# Editing a nanobody against a clostridial S4 domain protein

The target is an RNA-binding S4 domain-containing protein from Clostridia, possibly a single domain of the full protein. The nanobody's binding site spans several strands and nearby loops, and mixes hydrophobic, polar and charged residues.

Target sequence: MKEVKINTDYITLDQFLKYVGIAETGGKGKQMILDGLVKVNGNIELKRGKKLRSGDIVVVNGHEFIIL

Starting nanobody: QVQLVESGGGLVQPGGSLRLSCAASGFSISSSRNYGIGWFRQAPGQGLEAVAAINIREDSIYYADSVKGRFTISRDNSKNTLYLQMNSLRAEDTAVYYCAAVLRPGGGRGESVAYWGQGTLVTVSS

This is the structural model for those sequences.
Amino acid sequence: MKEVKINTDYITLDQFLKYVGIAETGGKGKQMILDGLVKVNGNIELKRGKKLRSGDIVVVNGHEFIIL
Amino acid sequence: QVQLVESGGGLVQPGGSLRLSCAASGFSISSSRNYGIGWFRQAPGQGLEAVAAINIREDSIYYADSVKGRFTISRDNSKNTLYLQMNSLRAEDTAVYYCAAVLRPGGGRGESVAYWGQGTLVTVSS
């Protein structure tokens, strides 16, 4: 589990995966999301533009993140 | 000052049940300042993992895949307390269980902060 601070009201899911280093590029992040590899708050999320906010939990590749 | 105090841990046999409590003070768990509150655990030699959480803003509940159908998170706003009902316990559930909340600091301004309890030990062993 890693605590991840964001400087804005939200970050989109594809931007988040790049921000935390799970994806090297936005395109890689988009592909992971569309392939169903990412869960947000316990549910598979397929929308690359999903807005993540404080309190959200993201799970991908066995890594867990909580947004601050 | 914000405080979270866990209780209810202990030794239990596989297949058994435990109920954890997390008493919150210094904030209301139903407050709009509380973005989410939940249970996290750390097994010996392992990292911290999310177990179950309530997203207060979206009124939704998260469960880790490993606990779905066995654990139930709940809260009693009048007692300002979060609960975790743990059924069908397994040896791999052995861990220190922490309660945590993500709050916006007073006045609705500033960065969100995670507050953590001290933890309660759950041991599942025959």

All structures and changes in binding described here are computed, not measured. Residues are numbered sequentially along each chain, without an antibody numbering scheme. Each mutant carries one edit to the incumbent, the best nanobody so far, and is compared with it.

## Mutant 1: Ala114→Tyr

Q: Ala114, in the nanobody's CDR3 loop, only grazes target Glu3 and Leu68. What does a much larger tyrosine do?

A: Predicted binding stays about level, so the starting design remains the incumbent. Tyr114 rests against target Ile66 and Leu68, and new contacts form elsewhere. However, binder Val102 loses both those partners and binder Ser112 loses Leu68, so gains and losses may cancel.

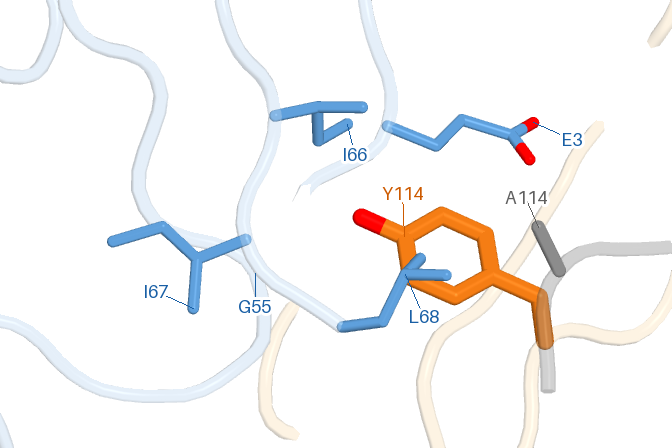
Ala114→Tyr near target Glu3, Ile66 and Leu68, with the old side chain gray, the new one orange and target residues blue. Here and below, any dashes link polar atoms that lie close in one sampled model; the text goes by what most predictions agree on, which may be fewer bonds.

## Mutant 2: Tyr62→Arg

Q: In CDR2, Tyr62 lies against target Asn41, Gly42 and Ile57. How does arginine fare in its place?

A: The edit is predicted to impair binding. No reliable bound arrangement emerges, but a flexible, charged chain plausibly covers this patch less well than a flat ring.

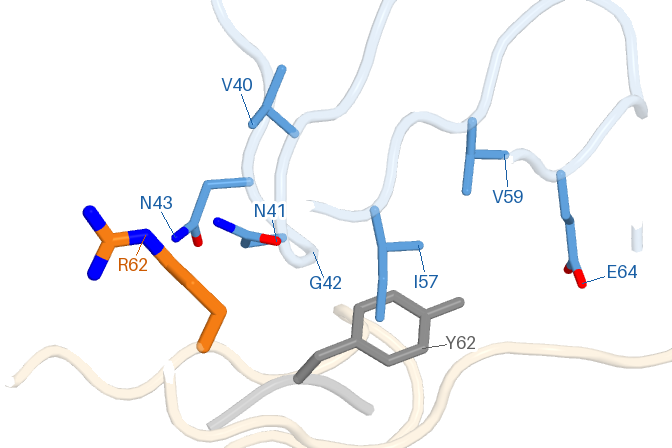
Tyr62→Arg beside target Asn41, Gly42 and Ile57.

## Mutant 3: Arg57→Tyr

Q: Arg57 in CDR2 leans on target Arg53, despite their shared charge, and hydrogen-bonds to the backbone of target Ser54. What happens with an uncharged tyrosine?

A: Tyrosine is predicted to diminish binding. Its contacts are uncertain, though the original hydrogen bond may be worth more than relief from repulsion.

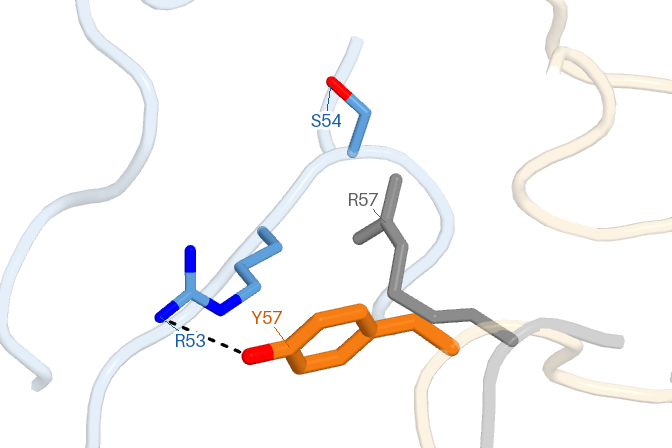
Arg57→Tyr with target Arg53 and Ser54.

## Mutant 4: Tyr62→Ser

Q: Serine keeps a hydroxyl but drops the ring that meets target Asn41, Gly42 and Ile57. What follows?

A: This edit is predicted to impair binding, and the complex cannot be modelled with confidence. Serine is probably too short to cover the same surface.

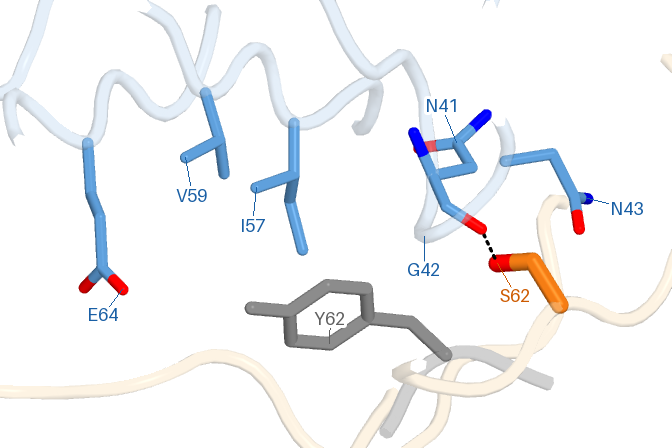
Tyr62→Ser near target Asn41, Gly42 and Ile57.

## Mutant 5: Glu111→Gln

Q: Glu111 in CDR3 forms a salt bridge with target Lys5. What comes of swapping its acid for a neutral amide?

A: Glutamine is predicted to improve binding, and this mutant becomes the incumbent, carrying Gln111 forward. The new residue still touches Lys5 and adds a hydrogen bond to the backbone of target Leu68. An amide can donate a hydrogen bond where a carboxylate cannot, which may outweigh the lost salt bridge.

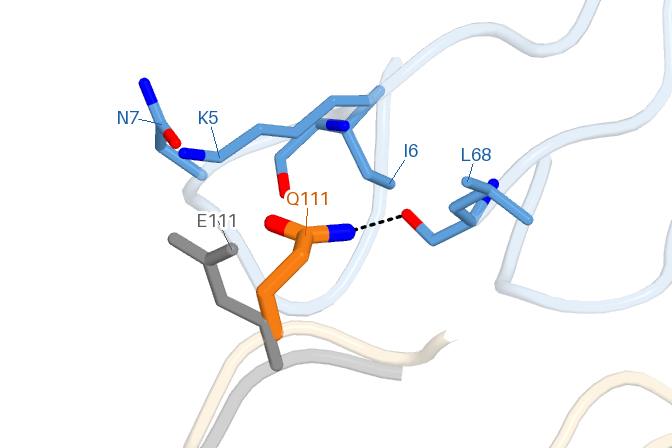
Glu111→Gln with target Lys5 and Leu68.

## Mutant 6: Glu58→Tyr

Q: Glu58 in CDR2 sits near another negative charge, target Asp56. How does tyrosine compare?

A: Binding is predicted to be much the same, and Glu58 stays. Tyrosine only skims target Asn41, Arg53 and Asp56, suggesting that neither the repulsion nor the ring matters much.

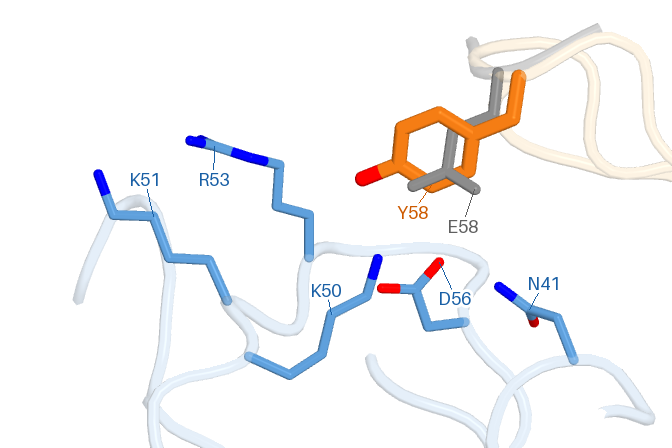
Glu58→Tyr near target Asn41, Arg53 and Asp56.

## Mutant 7: Arg57→Ile

Q: What if hydrophobic isoleucine replaces the arginine that contacts target Arg53 and the Ser54 backbone?

A: The swap is predicted to diminish binding. Ile57 makes no lasting contact with the target, probably because it lacks arginine's reach and hydrogen-bonding tip.

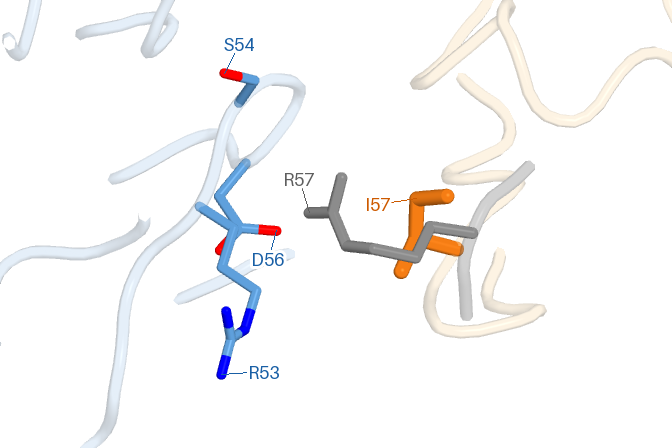
Arg57→Ile beside target Arg53, Ser54 and Asp56.

## Mutant 8: Arg57→Ser

Q: How does small, polar serine do where Arg57 meets target Arg53 and Ser54?

A: It is predicted to impair binding. Serine finds no consistent partner on the target, so polarity without length appears insufficient.

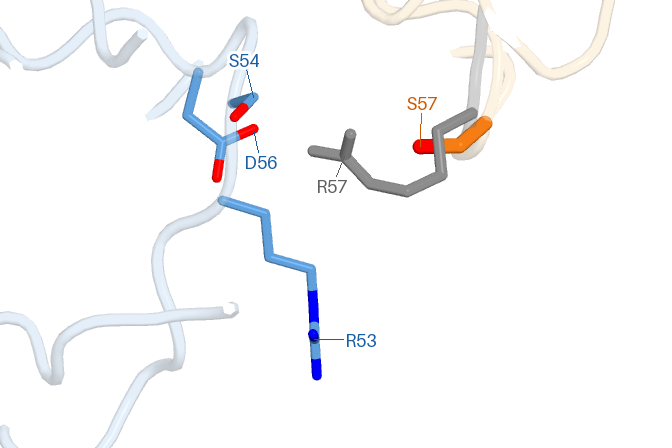
Arg57→Ser with target Arg53, Ser54 and Asp56.

## Mutant 9: Tyr35→Leu

Q: Tyr35 in CDR1 rests on target Ser54. What is the effect of an aliphatic leucine?

A: Predicted binding hardly moves, and the incumbent stands. Leucine touches the same serine, so this contact does not seem to need a ring.

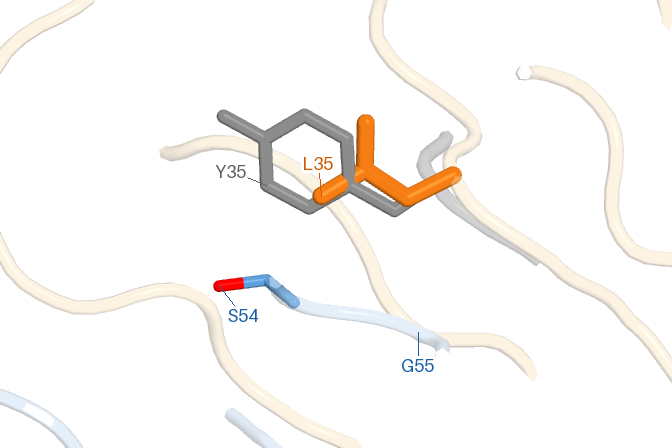
Tyr35→Leu near target Ser54 and Gly55.

## Mutant 10: Tyr35→Ser

Q: And if the tyrosine against target Ser54 shrinks to serine?

A: The edit is predicted to leave binding essentially unchanged and is not kept. Even this short side chain reaches Ser54, implying that tyrosine's bulk adds little.

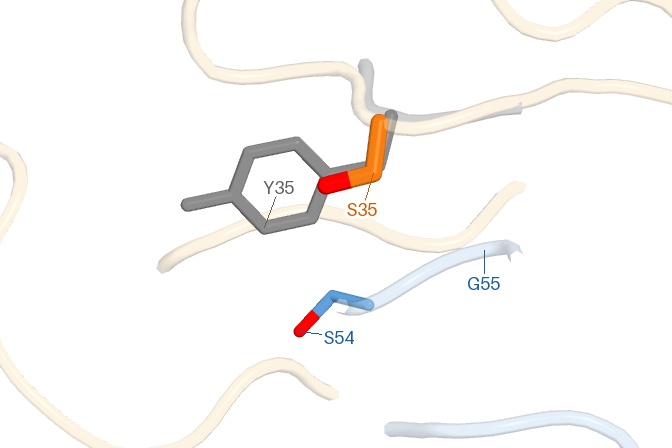
Tyr35→Ser beside target Ser54 and Gly55.

## Mutant 11: Ser112→Asp

Q: Ser112 in CDR3 hydrogen-bonds to target Ser54 and nestles against target Leu68. What does aspartate bring?

A: Aspartate is predicted to diminish binding sharply. Its placement is unresolved, but a larger, charged group may fit poorly beside leucine, and it cannot donate a hydrogen bond as the hydroxyl can.

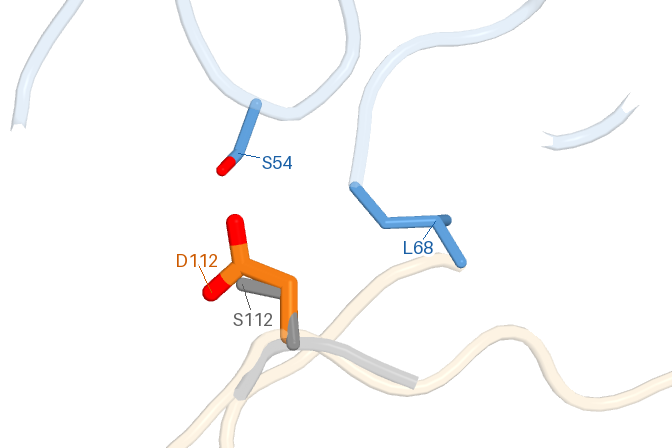
Ser112→Asp laid onto the incumbent's pose, with target Ser54 and Leu68.

## Mutant 12: Tyr62→Thr

Q: Tyr62 spans target Asn41, Gly42 and Ile57. How does the short, branched threonine compare?

A: Threonine is predicted to impair binding. It keeps only the Asn41 contact. Elsewhere, binder Phe40 picks up target Ile57, while binder Trp116 loses target Met1. Together with arginine and serine, this suggests that the patch needs a broad ring.

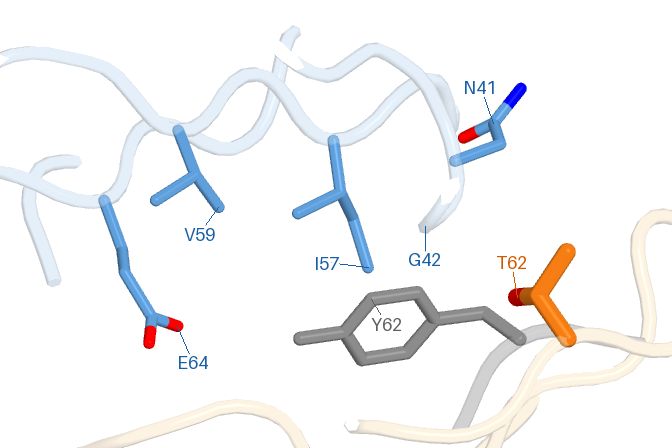
Tyr62→Thr with target Asn41, Gly42 and Ile57.

## Mutant 13: Tyr35→His

Q: What happens when histidine, a smaller polar ring, takes the place of Tyr35 against target Ser54?

A: No appreciable change in binding is predicted, so tyrosine stays. His35 keeps the contact and adds a hydrogen bond to Ser54, which may simply replace one made with water.

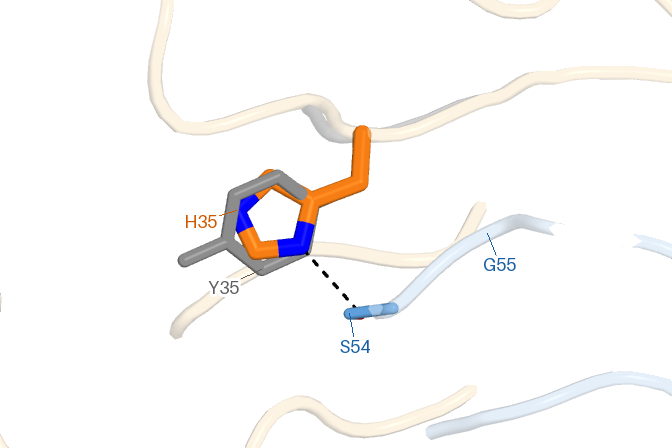
Tyr35→His near target Ser54 and Gly55.

## Mutant 14: Ser112→Leu

Q: Ser112 touches both polar Ser54 and hydrophobic Leu68 on the target. How does leucine fare there?

A: It is predicted to impair binding severely, and no dependable model of the complex results. Leucine and aspartate differ in chemistry, yet both add bulk and remove the hydroxyl, pointing to a tight space suited to serine.

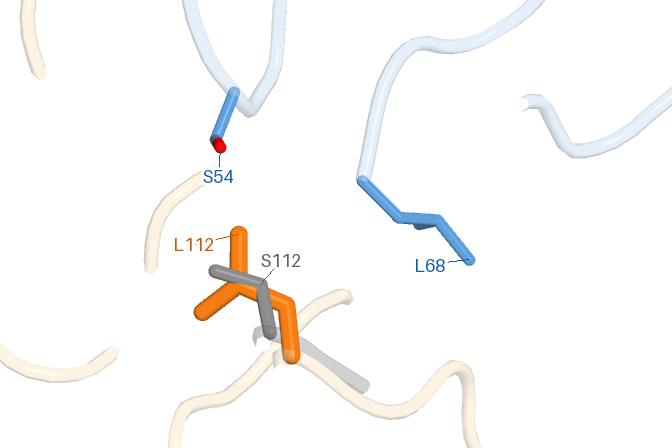
Ser112→Leu beside target Ser54 and Leu68.

## Mutant 15: Ala114→Arg

Q: Ala114 makes only glancing contact with target Glu3 and Leu68. What does a long, positive arginine do?

A: This edit is predicted to diminish binding greatly. Without a trustworthy bound structure, contacts cannot explain why. Since tyrosine is tolerated in the starting design, charge or shape is a likelier cause than size alone.

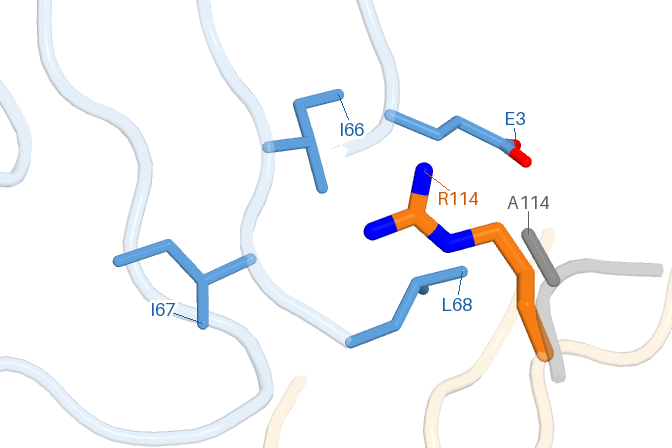
Ala114→Arg with target Glu3, Ile66 and Leu68.

## Mutant 16: Val102→Thr

Q: Val102 in CDR3 sits against target Ile66 and Leu68. What if threonine trades one of its methyl groups for a hydroxyl?

A: The trade is predicted to impair binding. Thr102 contacts target Gly55 instead. Binder Gln111 shifts its hydrogen bonding from target Leu68 to Asn7 and the Ile6 backbone, and binder Trp116 loses target Met1. The hydroxyl likely suits the hydrophobic pair poorly.

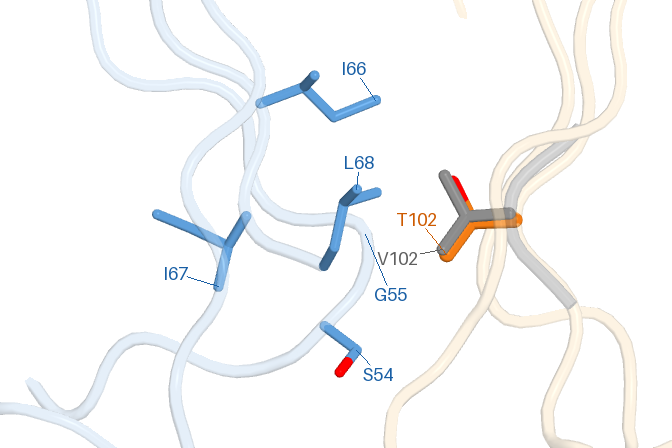
Val102→Thr near target Gly55, Ile66 and Leu68.

## Mutant 17: Arg57→Tyr

Q: Arg57 still contacts target Arg53 and the Ser54 backbone. How does tyrosine do now that the nanobody carries Gln111?

A: Here too it is predicted to diminish binding. The ring lies against Arg53 but lacks the bond to Ser54. No replacement is seen to make that bond, which may explain the preference for arginine.

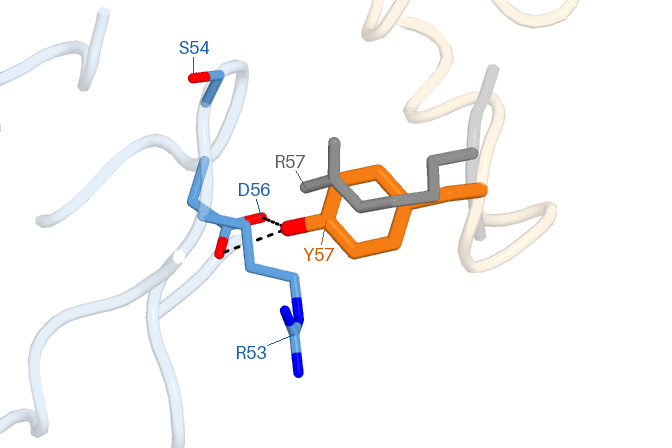
Arg57→Tyr beside target Arg53, Ser54 and Asp56.

## Mutant 18: Gly36→Leu

Q: Gly36 in CDR1 has no side chain and no persistent contact with the target. What does leucine do here?

A: Leucine is predicted to boost binding substantially, making this mutant the incumbent. Leu36 settles against target Gly55, Ile57 and Ile66, and binder Phe40 also gains contact with Ile66. The new side chain probably fills a gap and buries hydrophobic surface.

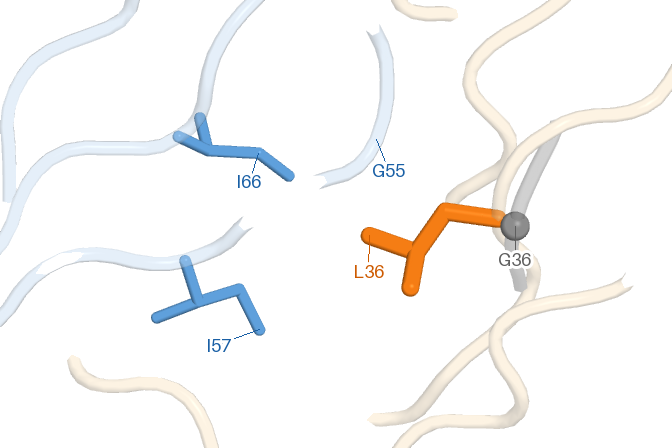
Gly36→Leu with target Gly55, Ile57 and Ile66.

## What the target wants from a binder

The best design overall combines Glu111→Gln and Gly36→Leu. Together they are predicted to improve binding greatly over the start, in an interface modelled with moderate confidence.

Final nanobody: QVQLVESGGGLVQPGGSLRLSCAASGFSISSSRNYLIGWFRQAPGQGLEAVAAINIREDSIYYADSVKGRFTISRDNSKNTLYLQMNSLRAEDTAVYYCAAVLRPGGGRGQSVAYWGQGTLVTVSS

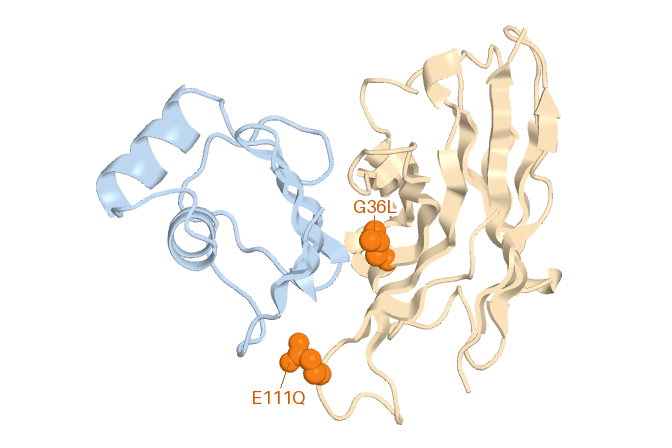
The whole final complex, with the target pale blue, the nanobody pale orange and the side chains that differ from the start as orange spheres.

The predictions favor nonpolar cover for target Ile57, Ile66 and Leu68, supplied by binder Leu36, Val102 and the ring of Tyr62. Around that patch they favor hydrogen-bonding side chains of suitable length: long Arg57 and small Ser112 for target Ser54, and neutral Gln111 for the backbone of target Leu68. The framework adds contacts that no edit tests, including Asp65 with target Lys39 and Trp116 with target Met1 and Glu3.

Binder position 35 accepts varied side chains, and positions 58 and 114 tolerate tyrosine, all without clear gain. The predictions argue against replacing Arg57, removing the ring at 62, adding polarity at 102, enlarging Ser112 or placing arginine at 114.